# Redesigning a Helical Minibinder Against the Ribonuclease VapC

The target was the bacterial ribonuclease VapC, the toxin half of a toxin-antitoxin pair, which cuts RNA. The binder was a minibinder of 85 residues. Each effect reported here rests on how a structure prediction model rated the interface; structures and outcomes alike were computed, not measured.

Target sequence: MGLMLNTNVFIHSERSKSQIDFSPWEEYGDVYISAVTVSELLVGVHYADNESRRARRSAFVESILSKVPVLDFNTEVARVHAGLFASLSRQGMMIGAHDLIISATALVHNCAVLTENKNEFERVPGLETILFIKT

Starting binder sequence: NYEELKNMSPEELEEFVDEIADEILEEYSASGDDDDDDDDELLIFLLSIMIRDIAAYAGMDPEESQEIVDRVVDRVEERIEKRRQ

Computed backbone of the complex, before any changes:
Amino acid sequence: MGLMLNTNVFIHSERSKSQIDFSPWEEYGDVYISAVTVSELLVGVHYADNESRRARRSAFVESILSKVPVLDFNTEVARVHAGLFASLSRQGMMIGAHDLIISATALVHNCAVLTENKNEFERVPGLETILFIKT
Amino acid sequence: NYEELKNMSPEELEEFVDEIADEILEEYSASGDDDDDDDDELLIFLLSIMIRDIAAYAGMDPEESQEIVDRVVDRVEERIEKRRQ
Repeated sequence: MGLMLNTNVFIHSERSKSQIDFSPWEEYGDVYISAVTVSELLVGVHYADNESRRARRSAFVESILSKVPVLDFNTEVARVHAGLFASLSRQGMMIGAHDLIISATALVHNCAVLTENKNEFERVPGLETILFIKT
Repeated sequence: NYEELKNMSPEELEEFVDEIADEILEEYSASGDDDDDDDDELLIFLLSIMIRDIAAYAGMDPEESQEIVDRVVDRVEERIEKRRQ
């Protein structure tokens, strides 16, 4: 089983000025990020307003990519995503577009989602959501 | 929650994300003596990503989203600058 991170985990690391300790969640195995999370980070790199800022952001993203495997949005994920989209939409329980992609990716790869905000992810049937509480 | 986001005007959304950024910056500043320019820039980077995602979910086009990002980030940078004085 794996542990899926999203962008909020990196914001938390900066807020506390410490590296995140994953020891409490070692039973979930390896840590992953979704390709859509990579896209979000790289958009921020491209929108840097000067070269020094862009280079600094790029180095941060490349450091993550060197350490954390990325899970792609492939056809298997797309099939799960489409089913979730239709089901949640019919129930009036839709979640954010990127969160739904992350959820579908996590389901396909048997990952739990580590997040500071469980409310949206808890709407996804079969998805294990782990509340990340800072101390 | 995200359903409330879809009903917000652009002005309401900007105030919402500005409040979130303030909370994050307040907790960041409470960490004290280890502030430096590199850490501040990384925080601003990650905040800009969060703000853009929220605005896109609320149905804003990329230009509107970027305008909100720019304004909120400018206010965050001003608060960081004041803290260093």

The site lay mostly on target helices. Its greasy part included Phe10, Ile11, Leu41, Val43, Val45, Phe60 and Val61. Around these sat positive charges, among them Arg15, Arg53, Arg56, Arg57 and Arg123, and a few acids, such as Glu40, Glu116 and Glu120. The starting binder had no dependable modelled placement on this surface, so its individual contacts could not be read. It served as the first parent, meaning the best design so far, and each candidate was compared with the parent of its moment.

## Candidate 1: p.Phe45Met

This mutation, in the binder's third helix, gave lower predicted affinity, and the parent was kept. Neither side chain had a reliable modelled position. Methionine is greasy but has no aromatic ring, and the loss of that ring may have been the cost.

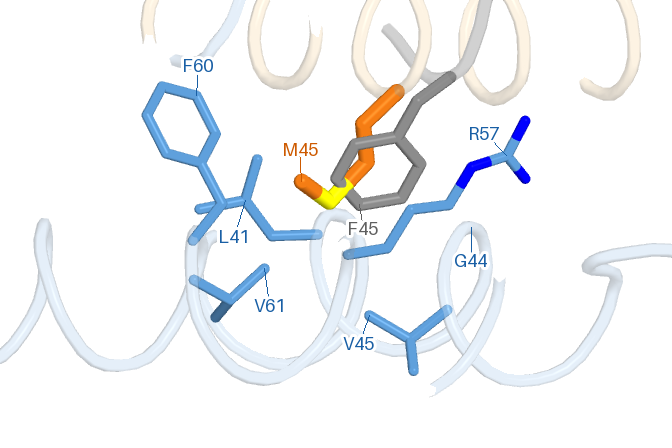
Close-up of p.Phe45Met, old side chain gray and new one orange, with target residues Leu41, Gly44, Val45, Arg57, Phe60 and Val61 in blue. The close-ups each come from a single predicted structure, whose polar contacts are dashed; a bond that most other predictions lack is treated as absent in the text.

## Candidate 2: p.Phe45Leu

The same binder position received leucine, and the candidate came out behind in the prediction; the parent stayed. Contacts were again unreadable before and after. Leucine, too, is greasy without being aromatic, so the same tentative reason applies.

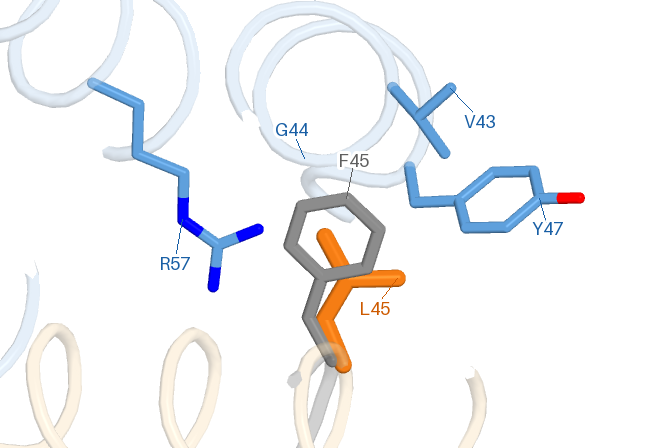
Close-up of p.Phe45Leu, the old binder laid onto the new pose, with target residues Val43, Gly44, Tyr47 and Arg57.

## Candidate 3: p.Asp39Tyr and p.Glu77Thr

With one mutation in helix 3 and one in helix 4, this candidate had lower predicted affinity than the parent, which was retained. No trustworthy contacts were available for either residue. Both mutations removed a negative charge, a plausible loss beside a site rich in arginine, but the pair cannot show which one mattered.

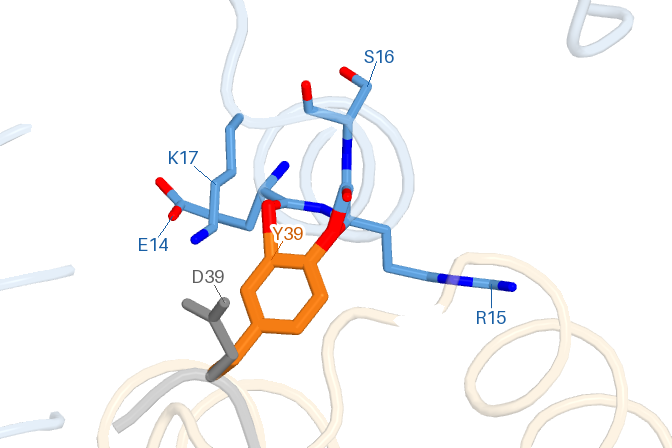
Close-up of p.Asp39Tyr with target residues Glu14, Arg15, Ser16 and Lys17.

## Candidate 4: p.Leu46Val

Shortening this helix 3 side chain put the candidate behind in the prediction, so the parent did not change. The model placed neither version dependably. Valine is greasy like leucine but smaller, and may have filled less space against the target.

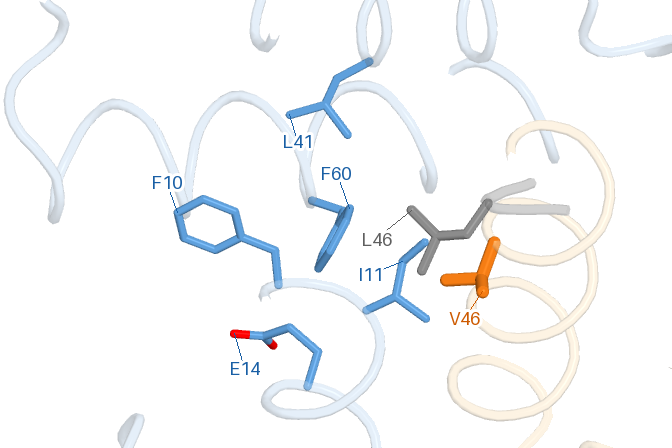
Close-up of p.Leu46Val with target residues Phe10, Ile11, Glu14, Leu41 and Phe60.

## Candidate 5: p.Glu3Lys, p.Glu41Phe and p.Glu77Tyr

These mutations, in helices 1, 3 and 4, together lowered predicted affinity, and the parent was kept. Contacts could not be read on either side of the change. Three acids were lost, one of them to a positive lysine, which may have suited the target's arginines poorly. Their separate effects remain unknown.

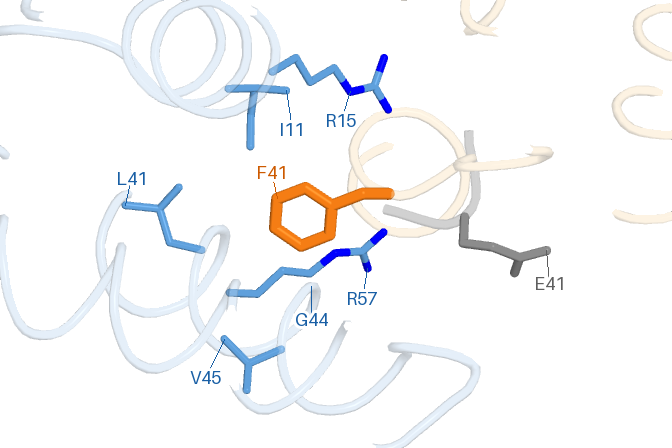
Close-up of p.Glu41Phe, the old binder laid onto the new pose, with target residues Ile11, Arg15, Leu41, Gly44, Val45 and Arg57.

## Candidate 6: p.Glu3Met, p.Asp37Gln and p.Glu77Lys

Spread over helices 1, 3 and 4, this set came out behind the parent, which stayed in place. There was still no dependable placement to compare. Again three negative charges disappeared and one positive charge arrived, so a poorer charge match is a reasonable inference for the set, though not for any one member.

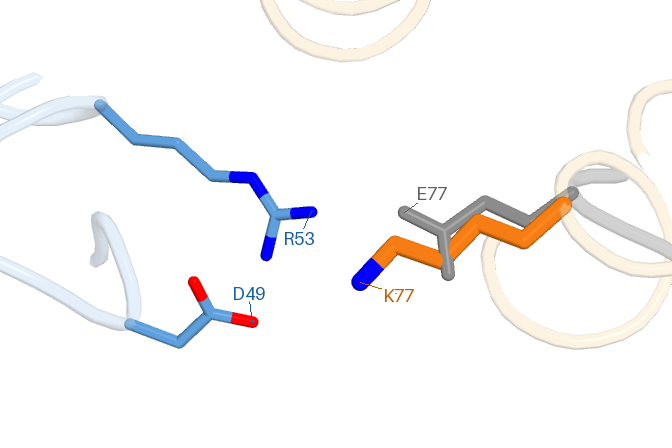
Close-up of p.Glu77Lys with target residues Asp49 and Arg53.

## Candidate 7: p.Gln66Leu

Replacing this helix 4 glutamine gave lower predicted affinity, and the parent was retained. The mutation exchanged a polar amide for a greasy side chain. With no reliable contacts for either residue, the model offered no explanation for the drop.

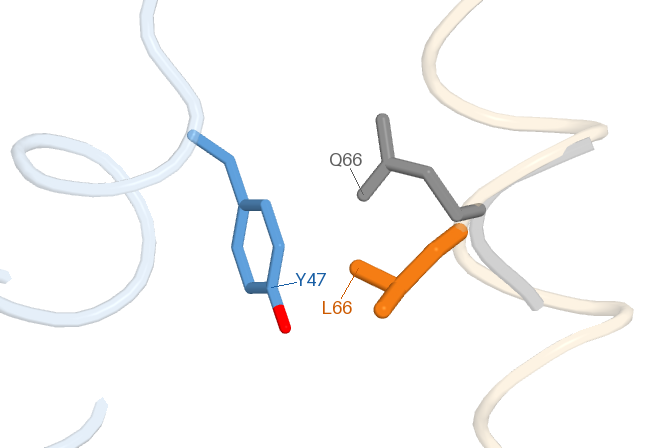
Close-up of p.Gln66Leu with target residue Tyr47.

## Candidate 8: p.Leu42Phe

An aromatic ring at this helix 3 position left the candidate behind in the prediction, and the parent was unchanged. Neither residue was placed dependably. Phenylalanine is bulkier than leucine, so crowding is possible, but no contact confirmed it.

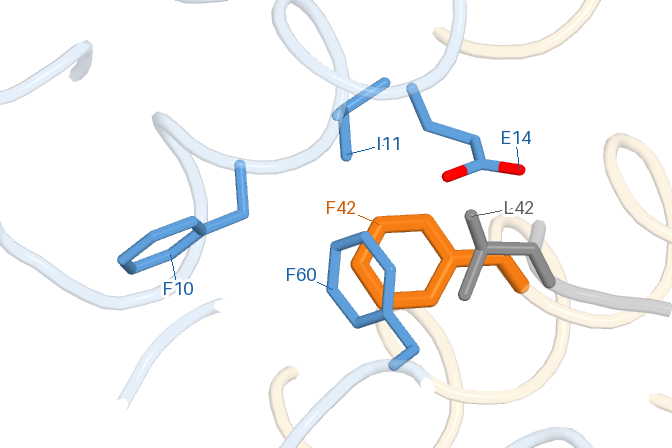
Close-up of p.Leu42Phe with target residues Phe10, Ile11, Glu14 and Phe60.

## Candidate 9: p.Ile49Val

This helix 3 mutation gave much higher predicted affinity, and the candidate became the new parent. Where isoleucine had no dependable placement, Val49 was modelled against the target's Thr7, Glu40 and Leu41. Valine stays greasy but is slightly smaller, which may have eased the fit. The contacts alone do not explain so large a gain from so small a change.

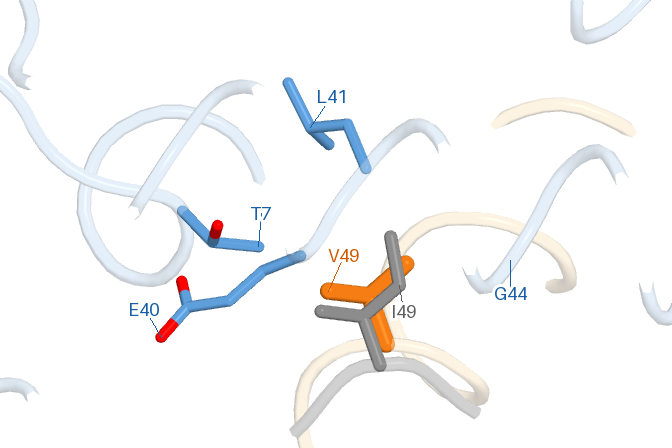
Close-up of p.Ile49Val with target residues Thr7, Glu40, Leu41 and Gly44.

## Candidate 10: p.Asp36Trp and p.Ile44Trp

Two tryptophans, one in the loop before helix 3 and one within that helix, gave much lower predicted affinity; the parent was kept. In the parent, Asp36 only grazed the target's Lys17, and Ile44 lay lightly against Arg53 and Arg57. After the change, neither tryptophan had a dependable placement. Their bulk may have disturbed the fit, but the pair does not separate the two effects.

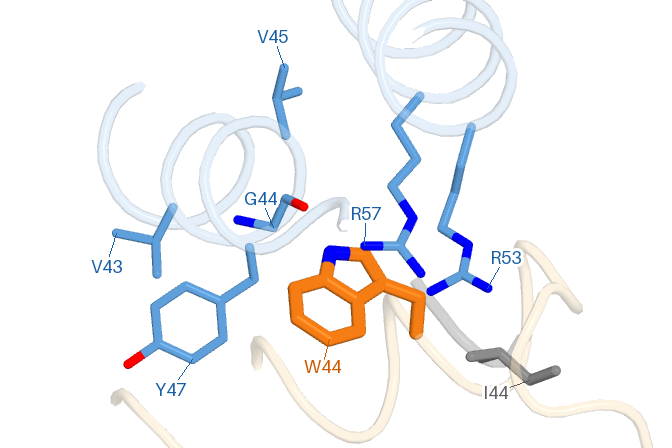
Close-up of p.Ile44Trp with target residues Val43, Gly44, Val45, Tyr47, Arg53 and Arg57.

## Candidate 11: p.Glu41Leu, p.Met50Leu and p.Arg52Lys

This helix 3 trio came out far behind the parent, which stayed. Glu41 had formed a salt bridge with the target's Arg53 and lain against Arg56, Met50 had packed against Ile11, and Arg52 had covered Val43 and Tyr47. All three replacements lost dependable contacts. Leucine has no charge with which to keep the salt bridge, a likely part of the loss, though the other two mutations may have contributed.

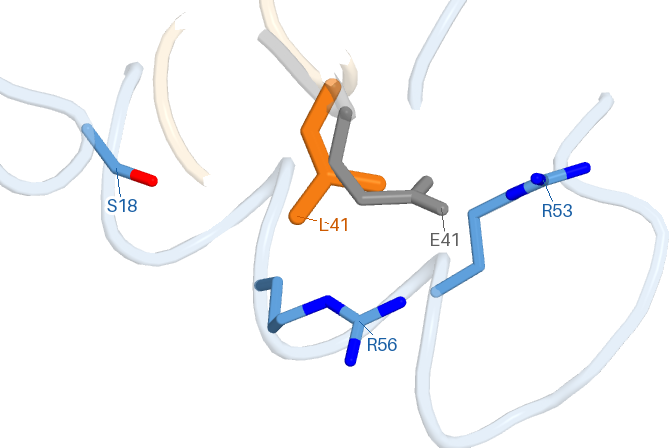
Close-up of p.Glu41Leu, the variant laid onto the earlier design's pose, with target residues Ser18, Arg53 and Arg56.

## Candidate 12: p.Tyr57Trp

Enlarging this aromatic side chain in helix 3 lowered predicted affinity, so the parent remained. Tyr57 had made only light contact with the target's Ala97 and Asp99, whereas Trp57 packed against Gly96 and Glu120. The new contacts looked more substantial, so they do not explain the poorer prediction.

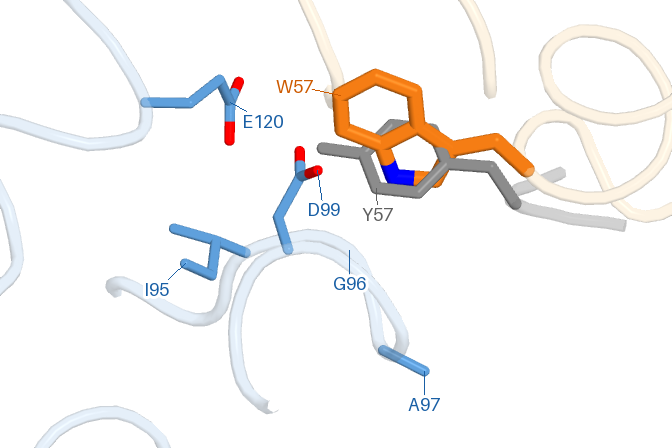
Close-up of p.Tyr57Trp with target residues Ile95, Gly96, Ala97, Asp99 and Glu120.

## Candidate 13: p.Leu43Phe

Here the helix 3 mutation came out ahead in the prediction and supplied the new parent. Leu43 had brushed the target's Arg15; Phe43 instead packed against Ile11. Binder residue Leu47 also gained contact with Ile11, while Met50 lost its own. The larger greasy ring probably covered Ile11 better than leucine had.

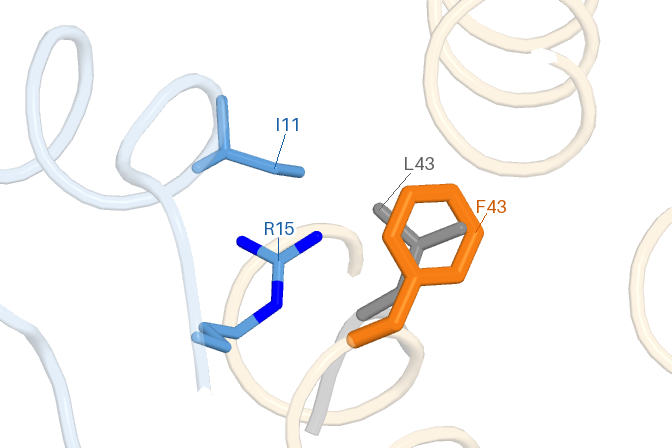
Close-up of p.Leu43Phe with target residues Ile11 and Arg15.

## Candidate 14: p.Gly32Asn, p.Asp39Glu and p.Asp53Gln

One loop mutation and two in helix 3 together gave higher predicted affinity, and the candidate was carried forward as parent. Residue 32 had no steady target contact before or after. Asp39 had hydrogen-bonded to the target's Ser18 through both its backbone and its side chain. Glu39 formed a salt bridge with Arg15, and its side chain hydrogen-bonded to the backbone of Lys17 and Ser18. At position 53, aspartate had sat close to the like-charged Glu40; neutral glutamine still packed there and added a hydrogen bond. Better charge matching may account for the gain, but the three contributions were not separated.

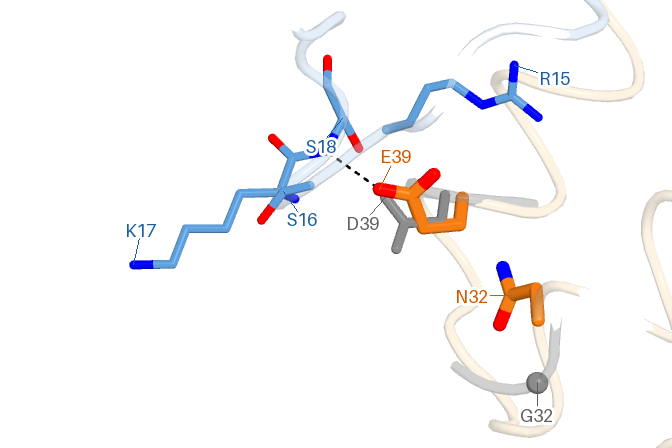
Close-up of p.Asp39Glu and p.Gly32Asn with target residues Arg15, Ser16, Lys17 and Ser18.

## Candidate 15: p.Glu77Arg

Reversing the charge at this helix 4 position gave much lower predicted affinity, and the parent was kept. Glu77 had formed a salt bridge with the target's Arg53, while Arg77 had no dependable placement. Two positive charges would be expected to repel, a simple reading of the loss.

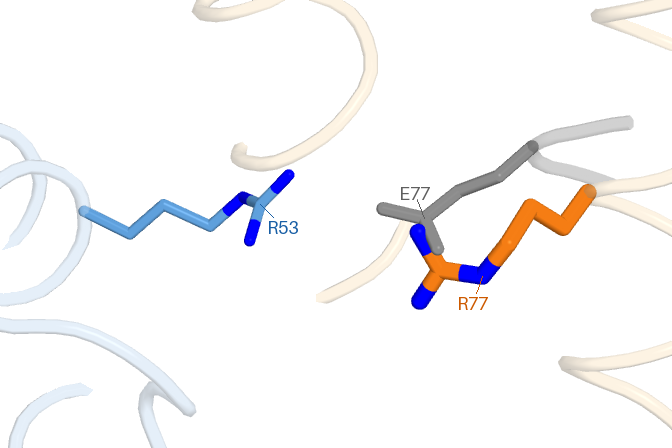
Close-up of p.Glu77Arg with target residue Arg53.

## Candidate 16: p.Leu46Asp

An acid at this helix 3 position put the candidate far behind in the prediction, and the parent stayed. Leu46 had packed against the target's Phe10, Ile11 and Phe60; Asp46 kept only Ile11. Elsewhere in the binder, Ile24, Phe43 and Leu47 lost contact with Ile11, while Val49 gained it and Gln53 reached Thr7. A charged side chain is poorly suited to such greasy surroundings, which probably explains much of the drop.

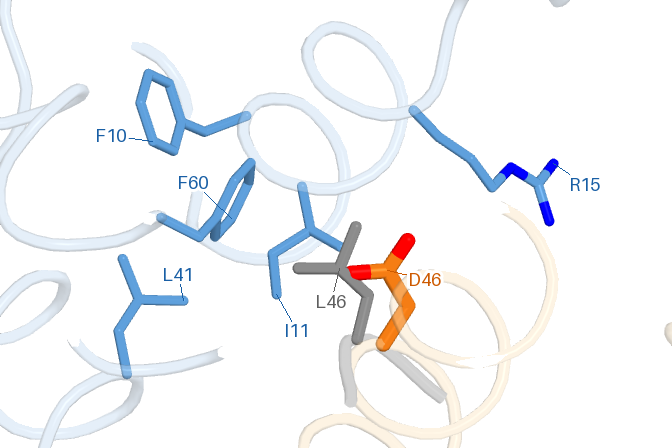
Close-up of p.Leu46Asp with target residues Phe10, Ile11, Arg15, Leu41 and Phe60.

## Candidate 17: p.Ile24Tyr and p.Tyr57Asp

With mutations in helices 2 and 3, this candidate had higher predicted affinity and replaced the parent. Ile24 had packed against the target's Ile11 and His12; Tyr24 kept both and added packing and a hydrogen bond with Glu116. Tyr57 had packed against and hydrogen-bonded to Asp99, whereas Asp57 only skimmed Gly96 and Ala97. Met50 regained Ile11 and Gln53 gained His98, while Leu47 lost Ile11. Tyrosine's mix of ring and polar group suits the contacts at position 24, but the pair leaves the credit undivided.

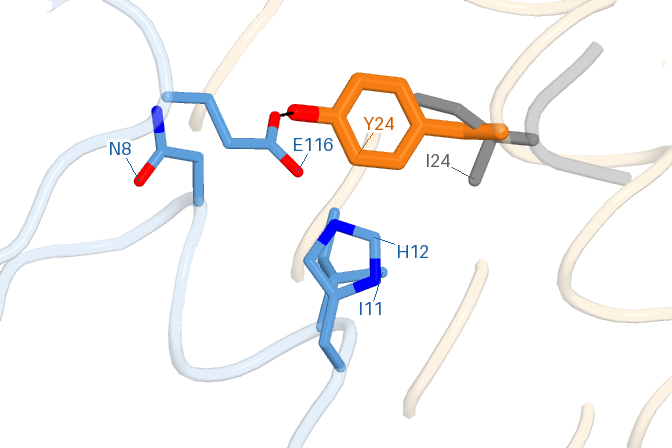
Close-up of p.Ile24Tyr with target residues Asn8, Ile11, His12 and Glu116.

## The Final Design

The last parent was the best design overall, with predicted affinity far above that of the starting binder and a confidently modelled interface.

Final binder sequence: NYEELKNMSPEELEEFVDEIADEYLEEYSASNDDDDDDEDELFIFLLSVMIRQIAADAGMDPEESQEIVDRVVDRVEERIEKRRQ

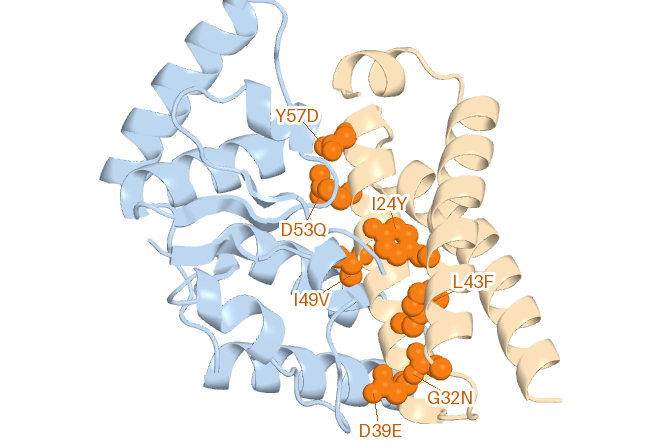
The whole final complex, target pale blue and binder pale orange, with side chains that differ from the start shown as orange spheres.

## What This Target Wants from a Binder

The predictions favor a greasy face on helix 3. Phe45 covered the target's Leu41, Val45, Phe60 and Val61, and both non-aromatic replacements fell behind, although they were tried before the pose was dependable. Leu46 met Phe10, Ile11 and Phe60, where a smaller or charged side chain did worse. Phenylalanine was favored at 43 but not at 42, and valine was favored over isoleucine at 49.

Around that face, acids suited the target's arginines. Glu77 paired with Arg53, and arginine there was strongly disfavored. Glu41 also paired with Arg53, and Glu39 with Arg15, but the evidence from changing those two came only from combined mutations. Opposite the target's Glu40, neutral Gln53 appeared preferable to aspartate, and Tyr24 seemed useful near Ile11 and Glu116, with the same caution.

The predictions advise against positive charge at 77, an acid at 46 and tryptophan at 57. Paired tryptophans at 36 and 44 also did badly, though neither was tested alone.